The target is a transcriptional regulator of the MarR family from Sediminispirochaeta, a family of proteins that typically bind DNA. The sequence shown may be one domain of it.

Target sequence: MNKELLLFTFLSVAKELHKQAFGLVEEIGVHHGQPRLVNLLREKDGRSLSEIAGLLHSETATISKMVKRMEHAGYLVRRSDPNDNRVTRIFLSASGRALGDKIDELHQKMNDLLCAPLSNEEERTLHTILKKIQAAIQENEKQS

The binder is a small helical protein of 92 residues, and it begins as this.

Starting binder sequence: SGDKELTDYERKVFDSIATLELLSNELAFKKVHDKLDKVKTVSEAIDVLDKTIKEVEEDEDDEDEDEKKEMLKTYRKLKKKLKKYRKKLKKQ

This is the structural model for those sequences.
């Protein structure tokens, strides 16, 4: 039986979507890691560097470099915590929030590419199946 | 040389190995994906990675050493996996 493994098909789709995103990412000027940081601050502004590093599973030094780069670009500002001046809190600027909107548009365009050949029923079924698979993988990770 | 051109199935296996490793690092993926798409043998892919590792190591204009370190780690992991796969293909 010459059945192609679902793994190969899944990874091929992921690769192709990623390749098509290069042009869209270049168009809006998003750097690696910025979408995740922007989304964290859109969810809750004023997070500390250590909090951001924890949520992104990254070293504080790596997050500090990204924050400095984004502050220089005008996307965020740093302020001392009024109750503890050893803590630096990070806030999105108006330009940073606008960048978040462009990131949302990019994600929507990628989702449209993925879903264009699908009926509404196929899309809903695929989402359910992928969530089931994700949960099983995550459960195995806890037991390892 | 000991390498033959990848069959269709072997190409799918090769692509899966490379995709699994490279999707974790967008900068690493962007730099090599076109070149890896064009290789016909595993040895050619390893040569692409060796050249890319050298280029990244010698790039003095890269001011972000953490990004450079992660790219090199990604390429070296992929190279190790491809050497293992090449060895498996030679046993067949």
């Amino acid at each position: 039986m010459n059945k192609e493994l679902l793994l190969f098909t899944f990874l091929s789709v992921a690769k192709e979507l990623h390749k098509q995103a290069f042009g869209l990412v270049e168009e809006i000027g998003v750097h690696h890691g910025q979408p995740r940081l922007v989304n964290l601050l859109r969810e809750k502004d004023g997070r500390s560097l250590s909090e951001i590093a924890g949520l992104l599973h990254s070293e504080t030094a790596t997050i500090s470099k990204m924050v400095k780069r984004m502050e220089h670009a005008g996307y965020l500002v740093r302020r001392s915590d009024p109750n503890d001046n050893r803590v630096t809190r990070i806030f999105l600027s108006a330009s940073g929030r606008a960048l978040g909107d462009k990131i949302d548009e990019l994600h929507q365009k990628m989702n449209d590419l993925l879903c264009a050949p699908l009926s509404n029923e196929e899309e809903r079924t695929l989402h359910t199946i992928l969530k089931k698979i994700q949960a099983a993988i995550q459960e195995n990770e806890k037991q390892s | 040389s000991g390498d033959k051109e990848l069959t269709d199935y072997e190409r799918k296996v090769f692509d899966s190995i490379a995709t699994l490793e490279l999707l974790s690092n967008e900068l690493a993926f962007k730099k090599v994906h076109d070149k890896l798409d064009k290789v016909k043998t595993v040895s050619e892919a390893i040569d692409v990675l060796d050249k890319t590792i050298k280029e990244v190591e010698e790039d003095e204009d890269d001011e972000d050493e953490d990004e450079k370190k992660e790219m090199l780690k990604t390429y070296r992991k992929l190279k190790k996996k491809l050497k293992k796969y090449r060895k498996k293909l030679k046993k067949q």

Everything reported here, structures and outcomes alike, is computed; none of it has been measured, and whether any of these designs really binds is unknown.

Where on the target are we? The site is mostly helical. One part is greasy, with Phe8, Leu11, Ala14, Phe22 and Val25, edged by charged Glu4, Lys15, Lys19 and Glu26. Another combines Leu56, Ile63 and Met66 with the basic residues Arg36, Lys65 and Arg69. The binder's first two helices cover the first part: its Tyr9, Lys12 and Val13 meet Phe8, and its Phe29 meets Lys15, His18, Lys19 and Phe22. Its fourth helix, with the loop before it, faces the second part, mainly through acidic residues. We change one binder residue at a time, always on the running best, which at first is the starting design.

Q: Binder residue Glu26 opens helix 2 and lies against the target's His18. p.Glu26Asp keeps the acid but shortens the side chain. If we make this edit, do we lose affinity?

A: Probably not; predicted affinity is kept, and the running best stays as it was. Asp26 hydrogen-bonds to His18, and the binder's Leu27 now touches His32. The charge is unchanged and His18 is still engaged, which may be why so little happens.

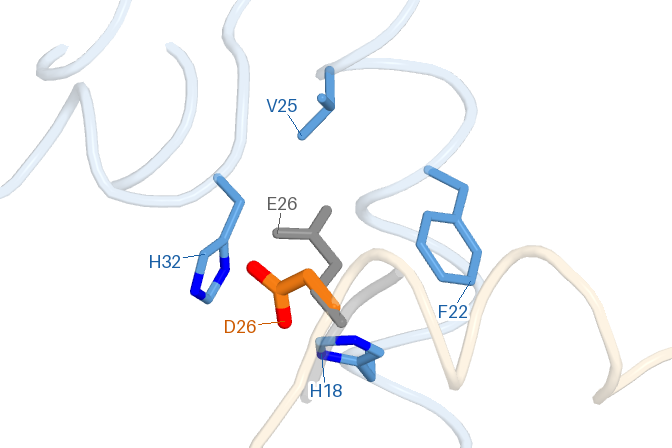
The p.Glu26Asp edit, with the old side chain in gray, the new one in orange and target residues His18, Phe22, Val25 and His32 in blue. These views use one predicted model apiece and draw its polar contacts as dashes; only those that persist from model to model count as bonds in the text.

Q: Phe14 sits in helix 1 and has no lasting contact with the target. How does p.Phe14Leu change affinity for the target?

A: It probably leaves it unchanged, so the running best stands. Leu14 doesn't reach the target either. One greasy residue replaces another away from the interface, so a small effect is unsurprising.

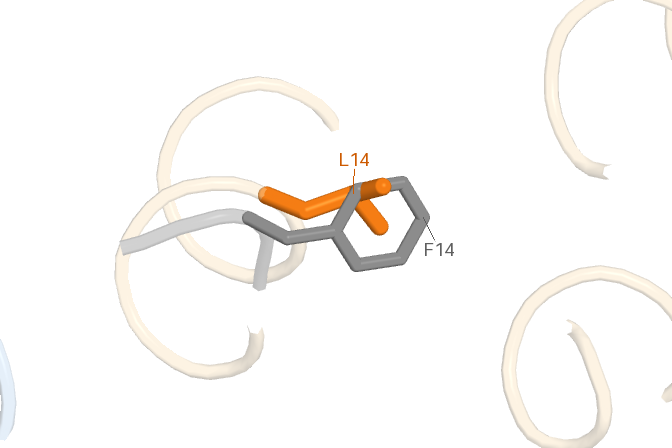
The p.Phe14Leu edit, where no target residue is close enough to be drawn.

Q: Glu67, in helix 4, forms a salt bridge with the target's Arg69. p.Glu67Leu removes the charge. If it were the only difference from the running best, would binding remain the same?

A: Yes, by prediction it would remain about the same, and the variant is not carried forward. Leu67 turns to His32, while the binder's Leu27 also gains His32 and its Asp66 gains Thr62. These new contacts may offset the lost charge pair.

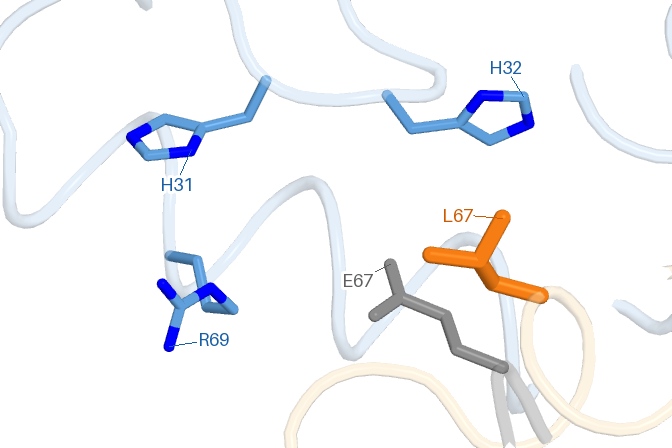
The p.Glu67Leu edit, with target residues His31, His32 and Arg69.

Q: Phe29, in helix 2, lies against four target residues: Lys15, His18, Lys19 and Phe22. p.Phe29Arg puts a long, positively charged side chain there. If we make this edit, do we lose affinity?

A: Yes, predicted affinity falls, and by a large margin; the running best is kept. The model no longer settles on a trustworthy way for the two proteins to sit together, so there are no new contacts to read. A likely reason is that arginine brings positive charge close to two lysines and gives up the aromatic surface that met Phe22.

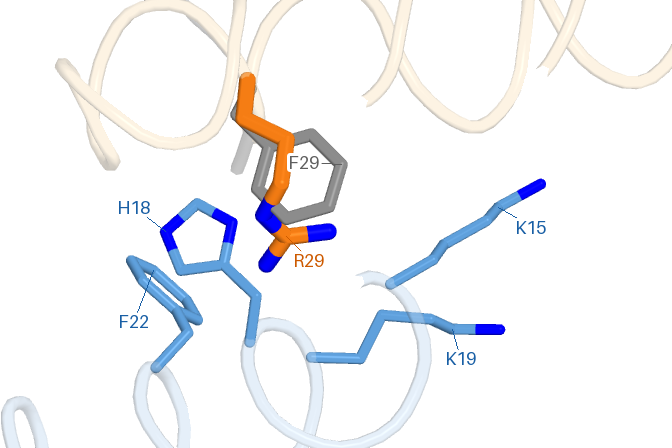
The p.Phe29Arg edit, with target residues Lys15, His18, Lys19 and Phe22.

Q: Asp66, near the start of helix 4, forms a salt bridge with the target's Lys65. p.Asp66Glu keeps the charge on a longer side chain. How does this edit change affinity for the target?

A: It probably leaves it unchanged, and the running best remains. The salt bridge disappears from the model: Glu66 only brushes Thr62, though Leu27 picks up His32. Losing that charge pair costs little here, which suggests it wasn't contributing much.

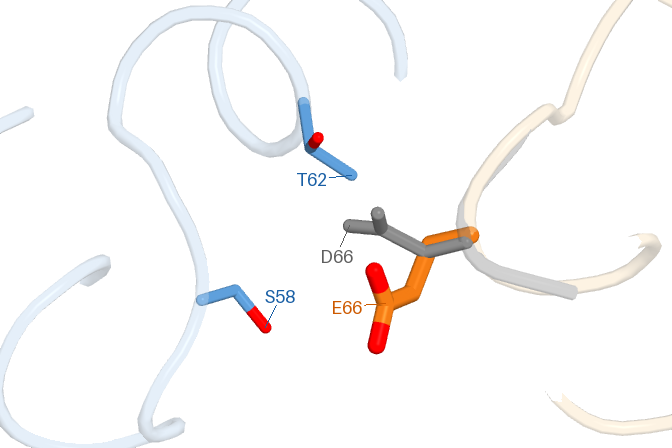
The p.Asp66Glu edit, with the old binder laid onto the new pose and target residues Ser58 and Thr62.

Q: Take the same Asp66 and the same salt bridge to Lys65, but now make p.Asp66Phe, trading the acid for a large aromatic ring. If this edit were the only difference from the running best, would binding remain the same?

A: No, it would be expected to increase, and this variant becomes the running best. Phe66 reaches Gly33, Leu56, Ser58, Thr62, Ile63 and Met66. Nearby, the binder's Glu65 pairs with Lys65, and its Lys69 engages Glu59 and Thr62. The likely reason is that a greasy ring suits a patch containing leucine, isoleucine and methionine better than a charged group does.

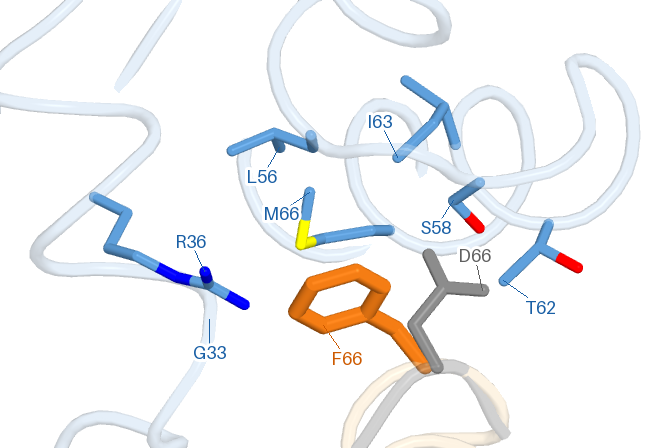
The p.Asp66Phe edit, with the old binder laid onto the new pose and target residues Gly33, Arg36, Leu56, Ser58, Thr62, Ile63 and Met66.

Q: With Phe66 in place, look at Tyr9 in helix 1, which lies against the target's Phe8. p.Tyr9Arg replaces the ring with a charged chain. If we make this edit, do we lose affinity?

A: Probably not; predicted affinity is kept, and the running best is unchanged. Arg9 has no lasting contact with the target, and two contacts in helix 4 also go: Phe66 with Ile63, and Lys69 with Glu59. Perhaps Tyr9 adds little because Lys12 and Val13 also cover Phe8.

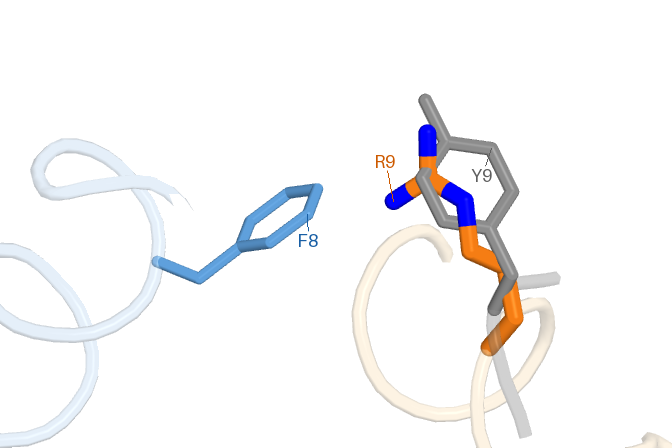
The p.Tyr9Arg edit, with target residue Phe8.

Q: Asn25 lies in the loop between helices 1 and 2, with no lasting contact of its own. How does p.Asn25Ser change affinity for the target?

A: It probably leaves it unchanged, and the running best stays. Ser25 is equally detached, and the only shift is that the binder's Leu23 loses Ala14. Swapping one small polar residue for another off the interface gives little reason to expect more.

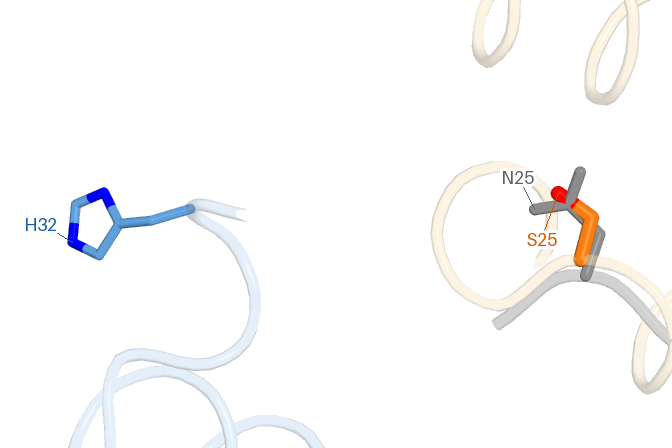
The p.Asn25Ser edit, with target residue His32.

Q: Return to Glu26, which lies against His18. p.Glu26Tyr exchanges the acid for a large aromatic side chain. If this edit were the only difference from the running best, would binding remain the same?

A: No, it would be predicted to increase, and Tyr26 joins Phe66 in the running best. Tyr26 lies against the target's Phe22 and Val25, while the binder's Glu67 gains Gln34. A plausible reason is that the ring covers greasy surface that the acid left alone.

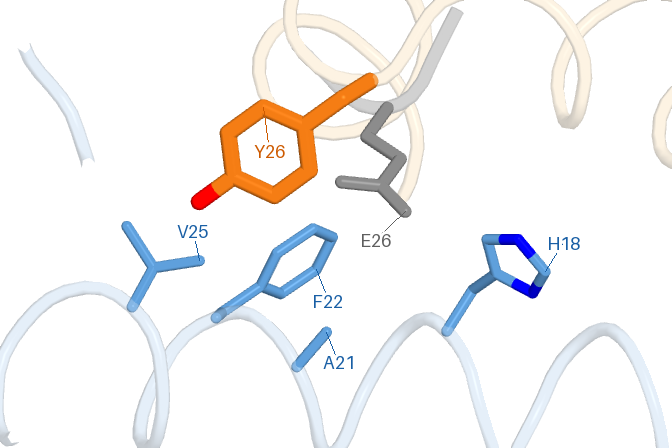
The p.Glu26Tyr edit, with target residues His18, Ala21, Phe22 and Val25.

Q: Phe66 now touches Gln34, Leu56, Ser58, Thr62, Ile63 and Met66. p.Phe66Tyr keeps the ring and adds a hydroxyl. If we make this edit, do we lose affinity?

A: Probably not; predicted affinity is kept, and the running best retains Phe66. Tyr66 hydrogen-bonds to Arg36 and still meets Leu56, Ser58 and Met66, but it lets go of Gln34, Thr62 and Ile63. The new polar contact may balance the lost greasy ones.

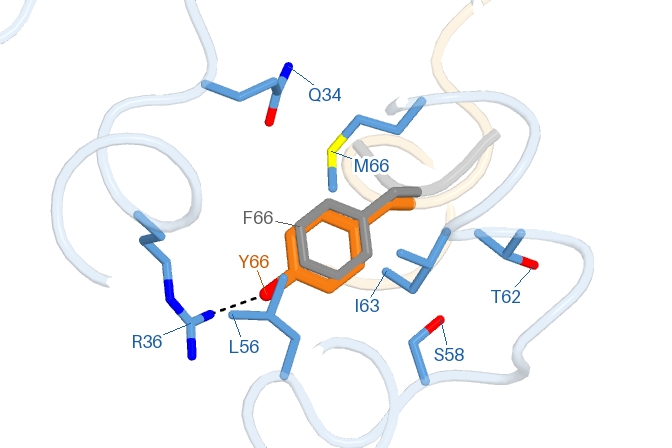
The p.Phe66Tyr edit, with target residues Gln34, Arg36, Leu56, Ser58, Thr62, Ile63 and Met66.

Q: What if the acid returns at that position, now beside Tyr26? p.Phe66Asp gives up the ring and its six contacts. How does this edit change affinity for the target?

A: It probably lowers it, and by a lot, so the running best stands. Asp66 lies against Lys65 only. Leu23 loses Ala14, Phe29 loses Lys19, and the hydrogen bond from the backbone of the binder's Glu63 to Arg69 goes too. A small charged side chain can't replace the ring's greasy contact, though the contacts don't explain why the predicted loss looks larger than the earlier gain.

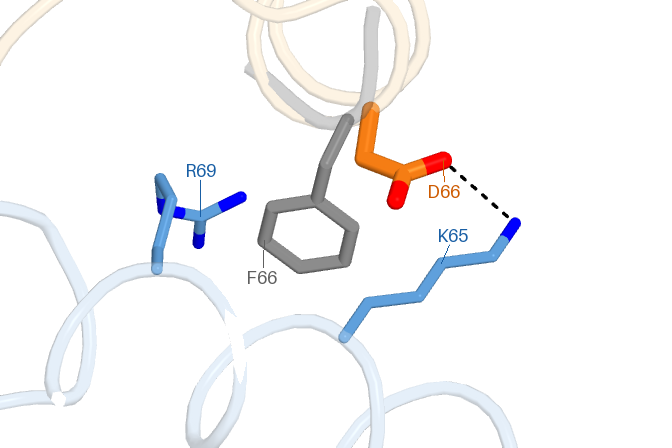
The p.Phe66Asp edit, with the old binder laid onto the new pose and target residues Lys65 and Arg69.

Q: Perhaps the charge is the trouble. p.Phe66Asn tests a polar side chain without one, against the same six contacts. If this edit were the only difference from the running best, would binding remain the same?

A: No, it would be expected to decrease, again by a large margin, and the running best is kept. Asn66 makes only a slight touch on Thr62. Salt bridges from the binder's Asp64 to Arg69 and from its Glu65 to Lys65 vanish, as does Glu67's contact with Gln34. Since the uncharged residue fares badly too, lost greasy surface looks a likelier cause than charge alone.

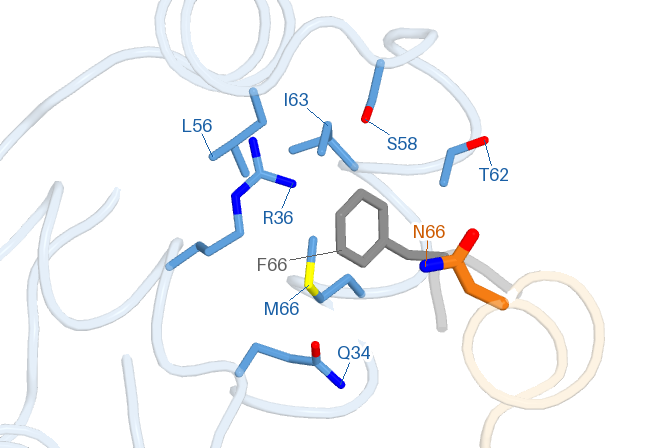
The p.Phe66Asn edit, with target residues Gln34, Arg36, Leu56, Ser58, Thr62, Ile63 and Met66.

Q: Asp64, in the loop before helix 4, forms a salt bridge with Arg69 and a hydrogen bond to Gln34. p.Asp64Tyr gives up the acid for a ring. If we make this edit, do we lose affinity?

A: No, we are predicted to gain it, and Tyr64 enters the running best alongside Phe66 and Tyr26. Tyr64 lies against Arg69. The binder's Asp62 forms a salt bridge with Lys65, though Glu67 loses Gln34 and Lys69 loses Glu59. Aromatic rings can sit well against arginine, and the new charge pair may help as well; the model can't separate the two.

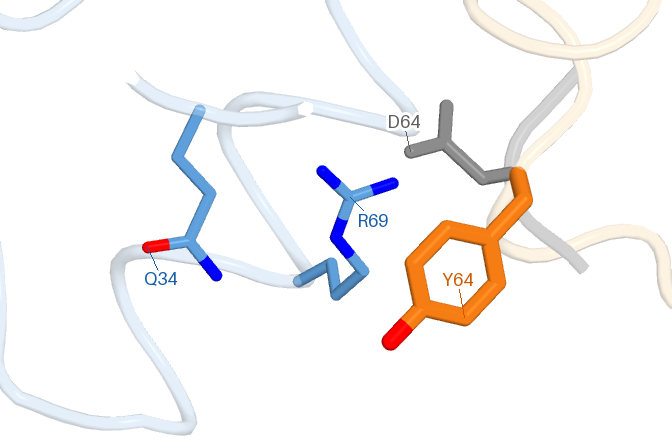
The p.Asp64Tyr edit, with target residues Gln34 and Arg69.

Q: Is Tyr26, resting on Phe22 and Val25, still needed? p.Tyr26Ser cuts it down to a small polar residue. How does this edit change affinity for the target?

A: It probably leaves it unchanged, and the running best keeps Tyr26. Ser26 hydrogen-bonds to His18 and Tyr64 hydrogen-bonds to His32, while Leu23 loses Lys15. The polar contacts may make up for the lost ring.

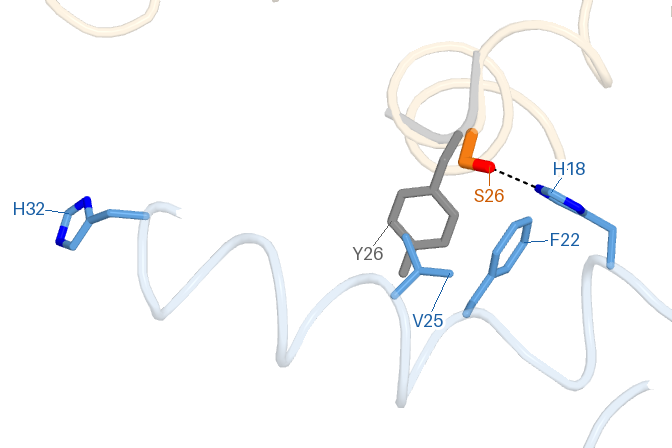
The p.Tyr26Ser edit, with target residues His18, Phe22, Val25 and His32.

Q: Lys12, in helix 1, does two jobs: it forms a salt bridge with the target's Glu4 and lies along Phe8. p.Lys12Ile removes the charge. If this edit were the only difference from the running best, would binding remain the same?

A: No, it would be predicted to decrease, plainly though not drastically, and the running best holds. Ile12 still meets Phe8, and the binder's Asp15 gains a salt bridge with Lys15. The greasy contact survives, so the lost pairing with Glu4 is the likelier cause.

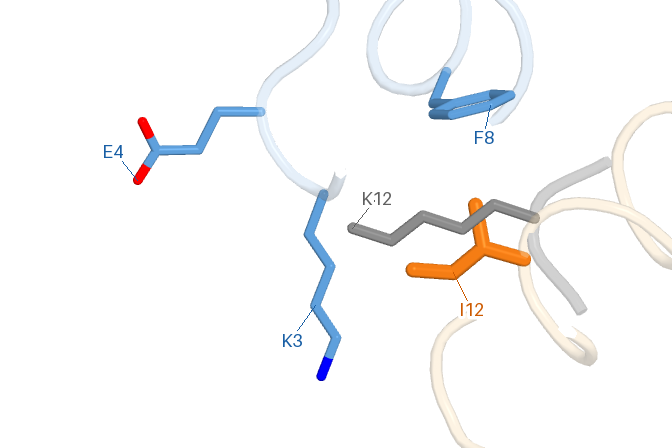
The p.Lys12Ile edit, with target residues Lys3, Glu4 and Phe8.

Q: p.Tyr26Glu restores the original acid at position 26, where the ring lies against Phe22 and Val25. If we make this edit, do we lose affinity?

A: Probably not; predicted affinity is about the same, and Tyr26 stays in the running best. Glu26 keeps Phe22 but not Val25. Thr19 gains Lys15 and His33 gains Lys19, while Leu23 loses Lys15. The earlier benefit of tyrosine doesn't show here, and the contacts don't settle why.

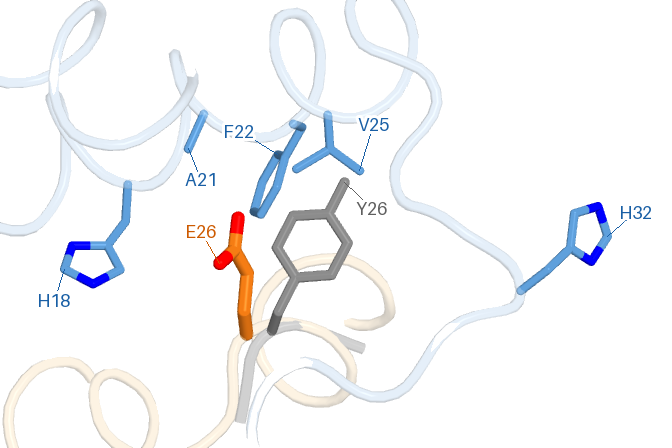
The p.Tyr26Glu edit, with target residues His18, Ala21, Phe22, Val25 and His32.

Q: Glu65, at the start of helix 4, forms a salt bridge with Lys65 and a hydrogen bond to Thr62. p.Glu65Phe puts a second ring next to Phe66. How does this edit change affinity for the target?

A: It probably lowers it, and by a large margin, so the running best is unchanged. Phe65 touches only Thr62. His33 gains Lys19, but Leu23 loses Lys15, Asp62 loses part of its contact with Lys65, and the salt bridge from the binder's Glu70 to Arg36 is gone. A neutral ring can't pair with a lysine as an acid can, which probably accounts for some of the loss.

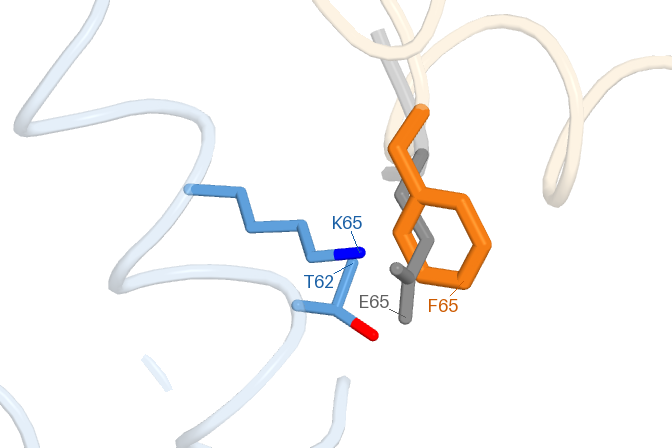
The p.Glu65Phe edit, with target residues Thr62 and Lys65.

The overall best is therefore the starting design with p.Asp66Phe, p.Glu26Tyr and p.Asp64Tyr. It is predicted to bind far better than the start, in a pose the model holds with confidence.

Final binder sequence: SGDKELTDYERKVFDSIATLELLSNYLAFKKVHDKLDKVKTVSEAIDVLDKTIKEVEEDEDDEYEFEKKEMLKTYRKLKKKLKKYRKKLKKQ

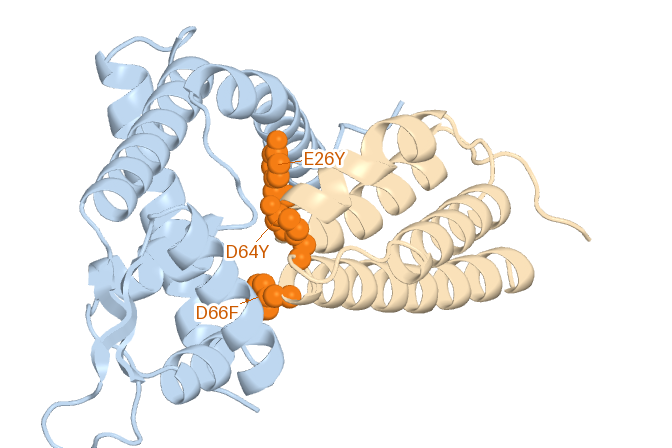
The whole final complex, with the target in pale blue, the binder in pale orange and the side chains that differ from the start as orange spheres.

So what does this target want from a binder, as far as the predictions go? Above all, they favor an aromatic residue at position 66, over the patch around Leu56 and Met66: phenylalanine and tyrosine fare alike, while aspartate and asparagine fare far worse. Position 29 calls for a greasy aromatic against Phe22, and arginine there is best avoided. Position 65 favors an acid facing Lys65, not a ring, even though a ring suits its neighbor. Position 12 favors a positive charge to meet Glu4, along with enough length to cover Phe8. At 64, tyrosine against Arg69 is predicted to beat aspartate, though only those two were compared.

Position 26 is less certain. Tyrosine helped when it arrived, yet serine and glutamate later did about as well, so it is a tolerant spot rather than a firm demand. Positions 9, 14 and 25 accepted the one change each was given, and position 67 accepted leucine, though only in the starting design. The broad lesson is to put rings on the greasy patches, keep opposite charges facing the target's lysines and Glu4, and avoid small polar side chains where a ring is doing the covering.